# Side-chain swaps in a minibinder against an ABM domain-containing protein

The target was an ABM domain-containing protein from Actinomycetes.

Target sequence: MSTLVTAELFAQPGRGDDVAQLLLDILGESLKHEGCEDIRILRDQNDPDHVTGLTQWTEAHHYTDYLAWRTERGFTATFEAMLTRPLVLHYYDELYHGQGVAARNEQA

Starting binder: GEVVEERVRPSRNPDRPNRLALERRSGGRTVIPVYRRREVDENGRIRYRVVIFTFRPDNTVRIETIRITARDEDELVEILRRILERR

A model of the two together, with the target as the first chain:
Amino acid sequence: MSTLVTAELFAQPGRGDDVAQLLLDILGESLKHEGCEDIRILRDQNDPDHVTGLTQWTEAHHYTDYLAWRTERGFTATFEAMLTRPLVLHYYDELYHGQGVAARNEQA
Amino acid sequence: GEVVEERVRPSRNPDRPNRLALERRSGGRTVIPVYRRREVDENGRIRYRVVIFTFRPDNTVRIETIRITARDEDELVEILRRILERR
Repeated sequence: MSTLVTAELFAQPGRGDDVAQLLLDILGESLKHEGCEDIRILRDQNDPDHVTGLTQWTEAHHYTDYLAWRTERGFTATFEAMLTRPLVLHYYDELYHGQGVAARNEQA
Repeated sequence: GEVVEERVRPSRNPDRPNRLALERRSGGRTVIPVYRRREVDENGRIRYRVVIFTFRPDNTVRIETIRITARDEDELVEILRRILERR
């Protein structure tokens, strides 16, 4: 079963777009890491400076290994300089994943 | 609180992280050292760059990089064990 990891970034006031853009700039490389299955970048509708990476991995260690890789290359320090709090991480077991009728596409 | 020790063999791909699955659980904190890269210094000694994650009870994470000189991975694990005992 896949592991989902949420990485919440609490940007300094007015820096939410900078944080979001930083994440968007690296997505292509992130999607190529071992175990990566899906990535969504989310913005809190009530707080434009609260940005979240919602990521899906074959196993939990894939995300942790990926973040260590980013950290050694200095990326982690870059986004931490824009935050008011340390990175918040939650690792979830996926208990269920379904596709609703509205999401299905019959184009084939 | 039991300490679980697990070793991960280094990846042969230099762009992929090497995981050193050595955990310490104490007081609601979990500390995971992740082996990342092995280097040889000017004196021929092996230097390891280790990224350590500290997961706190409020789900914040401290991320730090340390450098450890060790003759091999067995010595690296022993040094890390001592470091983790102090955290």

All structures and binding changes described here were computed, and none was checked by experiment.

## R37→Q and I63→F

For binding to the target, R37→Q with I63→F was predicted to be harmful. On the binder's third strand, Q37 could not keep arginine's salt bridge to target E72, and neighbouring R36 lost its bridge too. On the fifth strand, F63 added target L67 and L87 to isoleucine's partners, T71 and T76, but the extra packing apparently did not compensate.

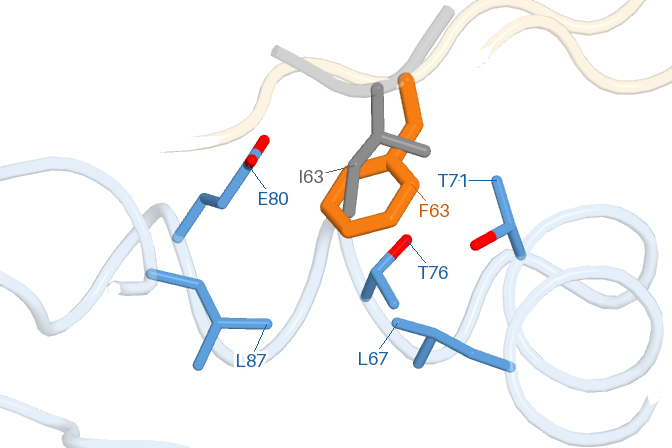
I63→F near target L67, T71, T76, E80 and L87, with the old side chain gray, the new one orange and target residues blue. Each close-up shows one of several predicted models, with close polar atoms joined by dashes; the description keeps to bonds found in a majority of the models.

## R56→M and V61→F

R56→M and V61→F yielded a far looser predicted binder, with no reliable placement. Binder R56 had only grazed target P86, whereas V61 had formed a backbone hydrogen bond with target L87 and rested against L87 and L89. A phenyl ring may have crowded this strand pairing.

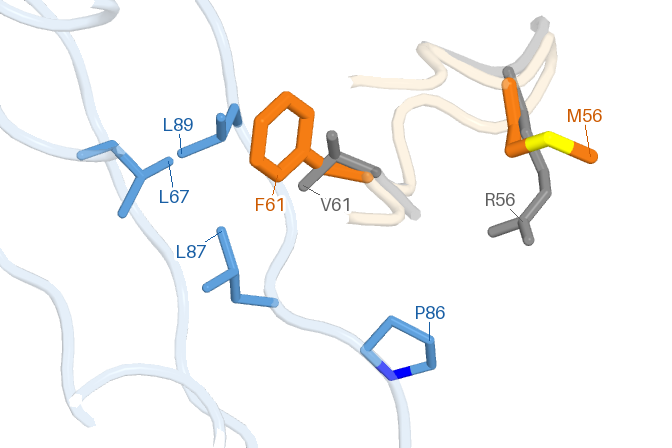
V61→F and R56→M beside target L67, P86, L87 and L89.

## P17→Q and V51→L

With P17→Q and V51→L, affinity was expected to decrease. The binder's loop lost its proline contact with target D65. On the fourth strand, L51 kept target A68 but exchanged T71 for E72, while binder V34 lost A68 and R36 lost E72. The longer leucine may have disturbed its neighbours' fit against the helix.

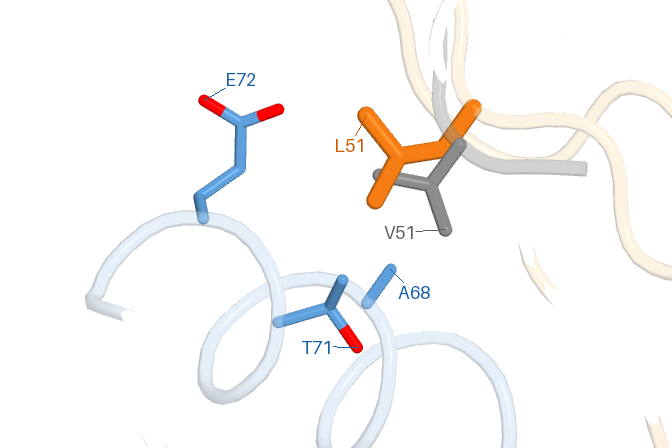
V51→L beside target A68, T71 and E72.

## R16→S and N59→I

The R16→S, N59→I variant showed greatly reduced predicted binding and could not be positioned with confidence. Serine removed the charge behind a loop salt bridge to target E34. Isoleucine replaced an asparagine that had hydrogen-bonded to target H90 and, through its backbone, to L89. Either swap could have been responsible.

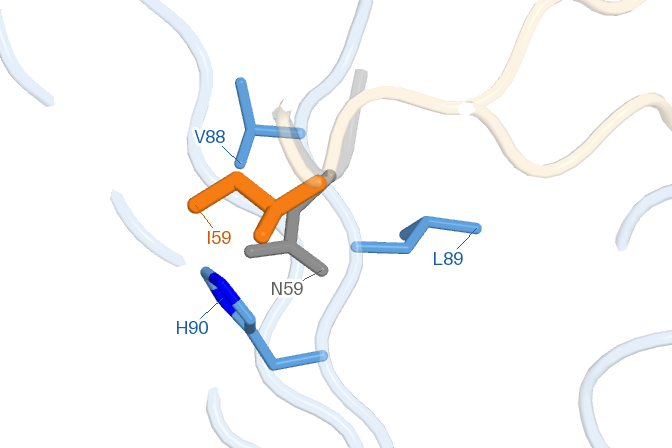
N59→I beside target V88, L89 and H90.

## T65→L and D72→N

T65→L with D72→N was computed to be beneficial, and both swaps entered the parent sequence. On the binder's fifth strand, T65 had brushed target T71, and L65 brushed E72 as well. Binder position 72, in a loop, made no lasting contact in either form. Such small differences did little to explain the gain.

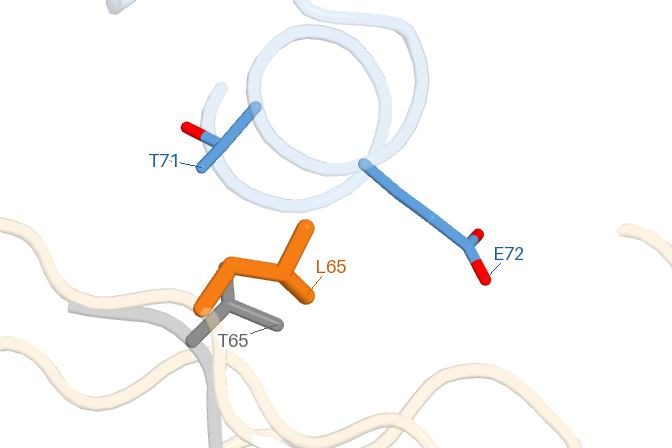
T65→L beside target T71 and E72.

## R36→G and F53→N

Applied to the new parent sequence, R36→G and F53→N gave a much weaker modelled binder with no dependable pose. Binder R36 had lain against target W69 and formed a salt bridge with E72, while F53 had covered T64, L67 and A68. Glycine offered no side chain, and polar asparagine was probably a poor cover for that helical patch.

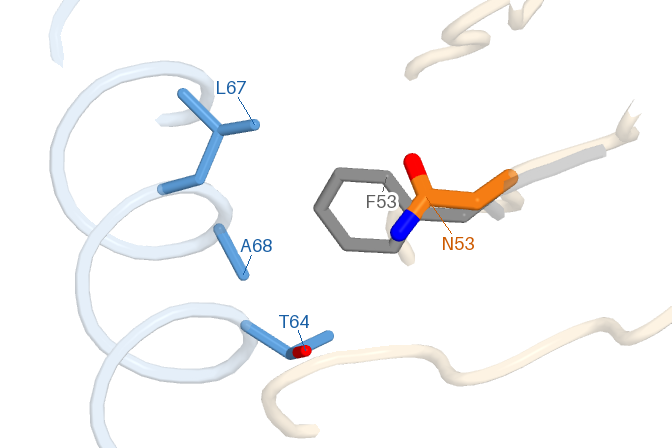
F53→N, laid onto the earlier design's pose, beside target T64, L67 and A68.

## V34→H and V61→W

After V34→H and V61→W, predicted affinity fell sharply and the binder's position became uncertain. Binder V34 had touched target A68, and V61 had sat against L87 and L89. This second aromatic substitution at position 61 again suggested limited room, although neither had been tested alone.

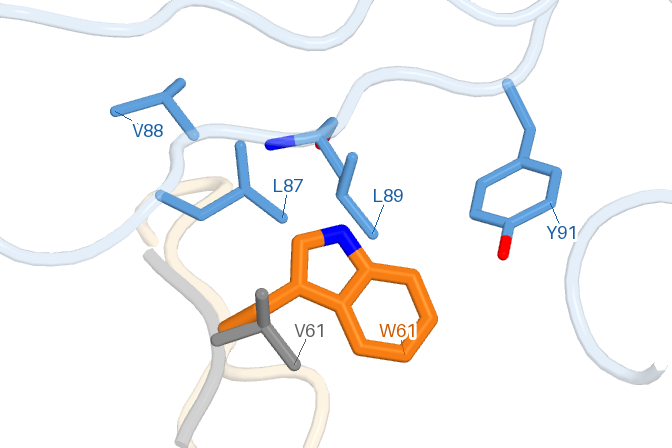
V61→W, laid onto the earlier design's pose, beside target L87, V88, L89 and Y91.

## V51→G and I63→D

The V51→G, I63→D variant showed far poorer computed binding, without a trustworthy pose. Binder V51 had contacted target A68 and T71, and I63 had contacted L67, T71 and T76. Deleting one hydrophobic side chain and making the other charged probably undermined the packing around target T71.

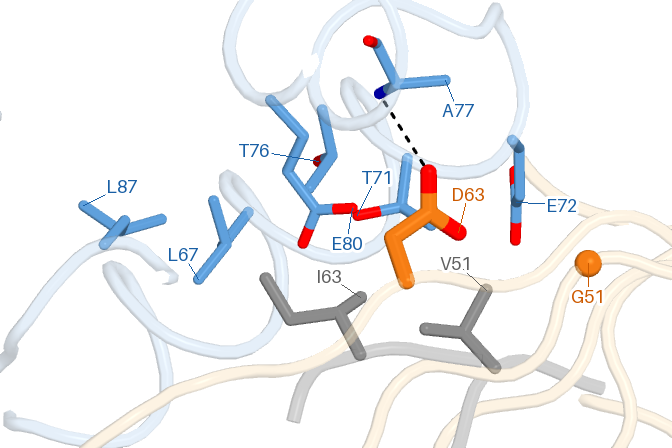
I63→D and V51→G beside target L67, T71, E72, T76, A77, E80 and L87.

## A21→L and N59→G

A21→L with N59→G was predicted to help binding, and both were carried forward. Binder position 21, on the second strand, stayed clear of the target. G59 gave up asparagine's contacts with target H90 but kept the backbone hydrogen bond to L89, suggesting that the side chain was dispensable.

Elsewhere, binder Y35 settled against target T64 and hydrogen-bonded to the side chain and backbone of D65, while V34 released A68 and R36 released E72. This rearrangement may have supplied the gain, but could not be assigned to either swap.

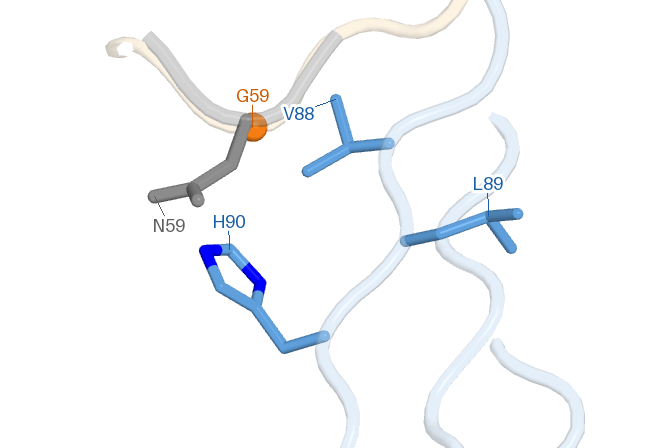
N59→G beside target V88, L89 and H90.

## N18→G and S26→V

N18→G and S26→V yielded a looser predicted binder. Neither second-strand position held a consistent target contact before or after, and the only loss was between binder L65 and target E72. The contacts left the result largely unexplained, although glycine can destabilize a strand.

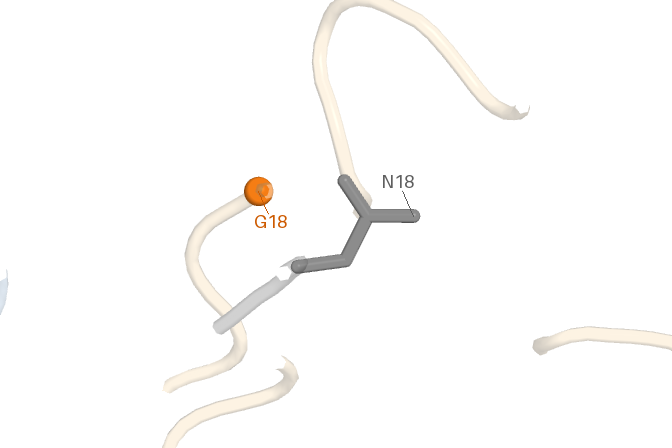
N18→G, with no target residue near enough to be drawn.

## R16→K and R49→H

With R16→K and R49→H, affinity was expected to decline. Binder R16 had formed a hydrogen bond with target H33 and a salt bridge with E34, whereas K16 merely skimmed E34. On the fourth strand, H49 still touched target E72 but lost arginine's salt bridge. Binder Y35 also left T64 and D65. Arginine's reach and guanidinium group may have mattered at either site.

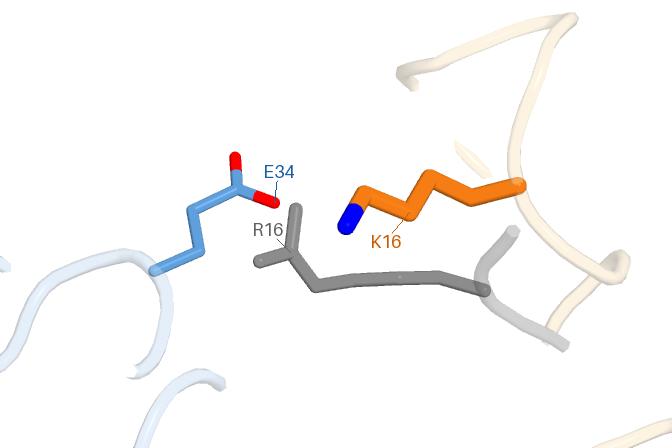
R16→K beside target E34, with the old binder laid onto the new pose.

## P10→Q and P33→E

The P10→Q, P33→E variant showed much weaker predicted binding. Binder loop position 10 remained away from the target, and E33, like proline, only grazed target T64. However, binder Y35 lost its hydrogen bonds to D65, and F55 lost L89. Glutamate may have been repelled by nearby target D65, or the loop may have needed proline's rigidity.

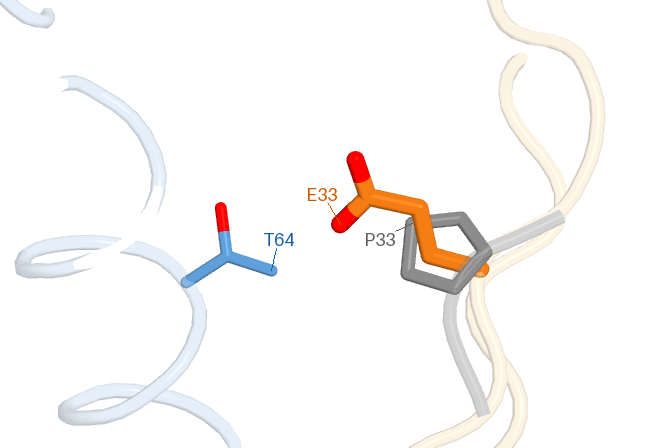
P33→E beside target T64.

## D15→P and Y35→W

D15→P with Y35→W was modelled as detrimental. P15 lost a faint loop contact with target W69. Tryptophan, larger than tyrosine and lacking its hydroxyl, kept none of Y35's contacts with target T64, D65 and A68, a plausible cause of the decline. The binder shifted, with V34 regaining A68 and R36 replacing R37 against target E72.

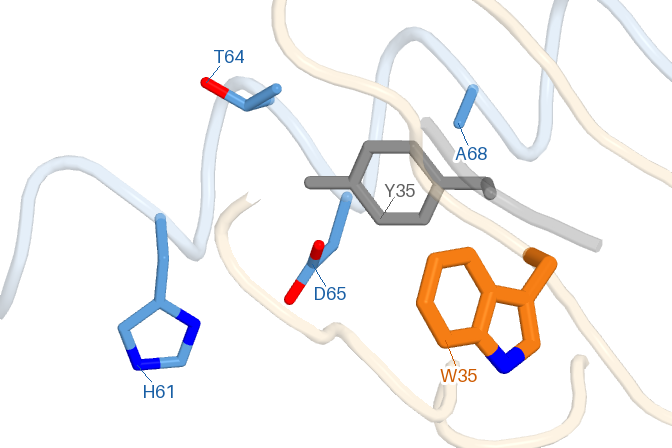
Y35→W beside target H61, T64, D65 and A68.

## V51→K and G59→F

V51→K and G59→F produced a far looser predicted binder that could not be reliably placed. Lysine introduced a long, charged chain where valine had fitted against target A68 and T71. Phenylalanine added bulk at the backbone link to target L89, where asparagine and glycine had been accommodated. Either could have disrupted the fit.

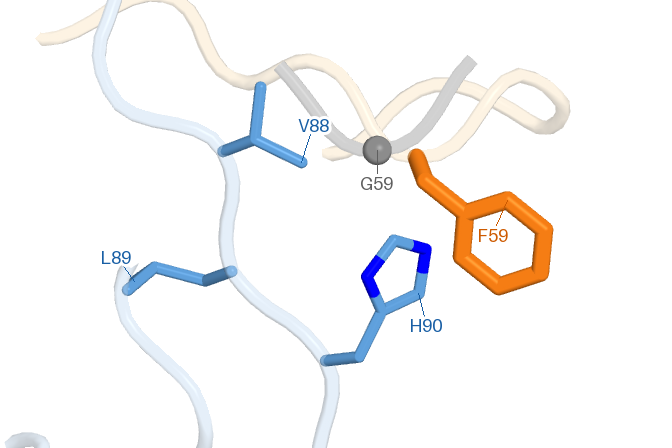
G59→F, laid onto the earlier design's pose, beside target V88, L89 and H90.

## F55→I and R56→E

Following F55→I and R56→E, computed affinity decreased. On the binder's fourth strand, I55 scarcely reached target L89 and Y91, which the larger ring had covered, and E56 lost a light touch on P86. The binder shifted, and Y35 left target T64 and D65. Restored contacts from binder P17, V34 and R36 to target D65, A68 and W69, respectively, apparently did not compensate.

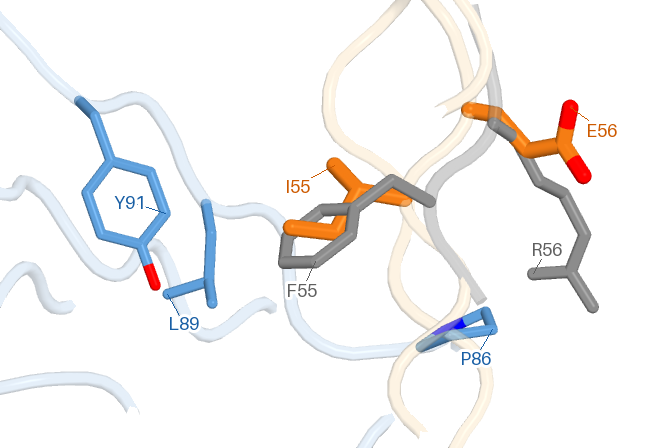
F55→I and R56→E beside target P86, L89 and Y91.

## S26→V and P33→K

The S26→V, P33→K variant showed improved predicted binding, and both swaps were kept. Binder V26 made no steady contact, but K33 lay against target T64, which proline had only grazed. Binder F55 lost target L89. Lysine may have complemented nearby D65, consistent with the earlier glutamate result, although no salt bridge appeared. V26 had also featured in a weaker variant, but neither swap was isolated.

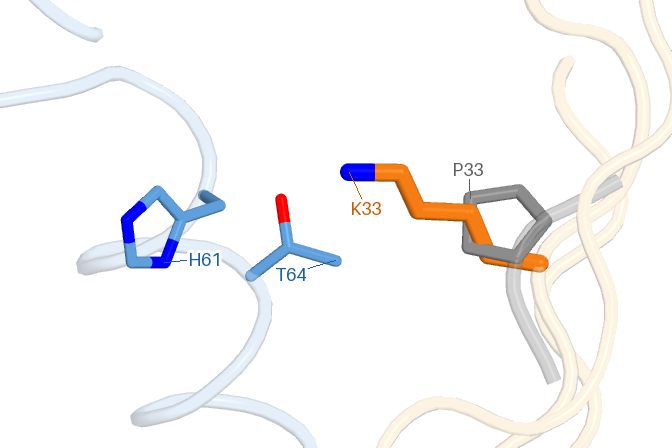
P33→K beside target H61 and T64.

## The resulting design

This last variant was the best overall, combining A21→L, S26→V, P33→K, N59→G, T65→L and D72→N. Its predicted binding was far better than the starting binder's, and its interface was modelled with confidence.

Final binder: GEVVEERVRPSRNPDRPNRLLLERRVGGRTVIKVYRRREVDENGRIRYRVVIFTFRPDGTVRIELIRITARNEDELVEILRRILERR

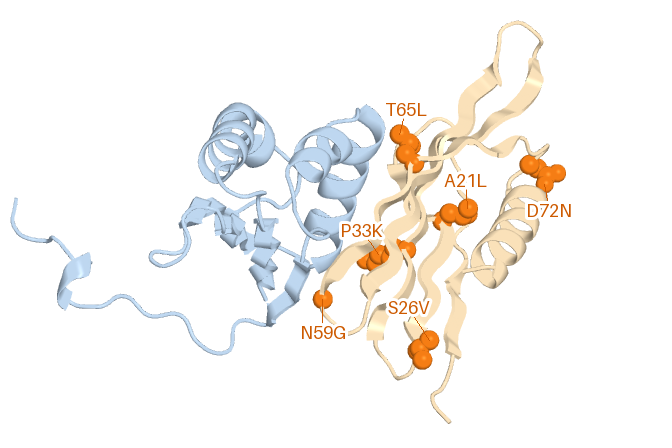
The final complex, with the target pale blue, the binder pale orange and side chains that differ from the start as orange spheres.

## What the target wants from a binder

The predictions favored a binder sheet that paired with the target's L87–L89 segment and covered its T64–E72 helix. Binder G59 and V61 supplied the backbone hydrogen bonds, with T60 against target P86. Compact hydrophobic side chains suited binder positions 51, 61 and 63, while F53 covered target T64, L67 and A68. Among the polar contacts, the models favored Y35 hydrogen-bonding to target D65, R37 bridging to E72 and K33 lying along T64. Binder N18 and L65 added packing around target E72.

Because swaps came in pairs, the cautions remain inferences. The predictions disfavored aromatic residues at binder positions 61 and 63, large hydrophobic residues at 59, and glycine, charge or extra length at 51. They also argued against acidic residues at 33 and 63, and against replacing Y35, F53, F55 or the arginines facing target E34 and E72.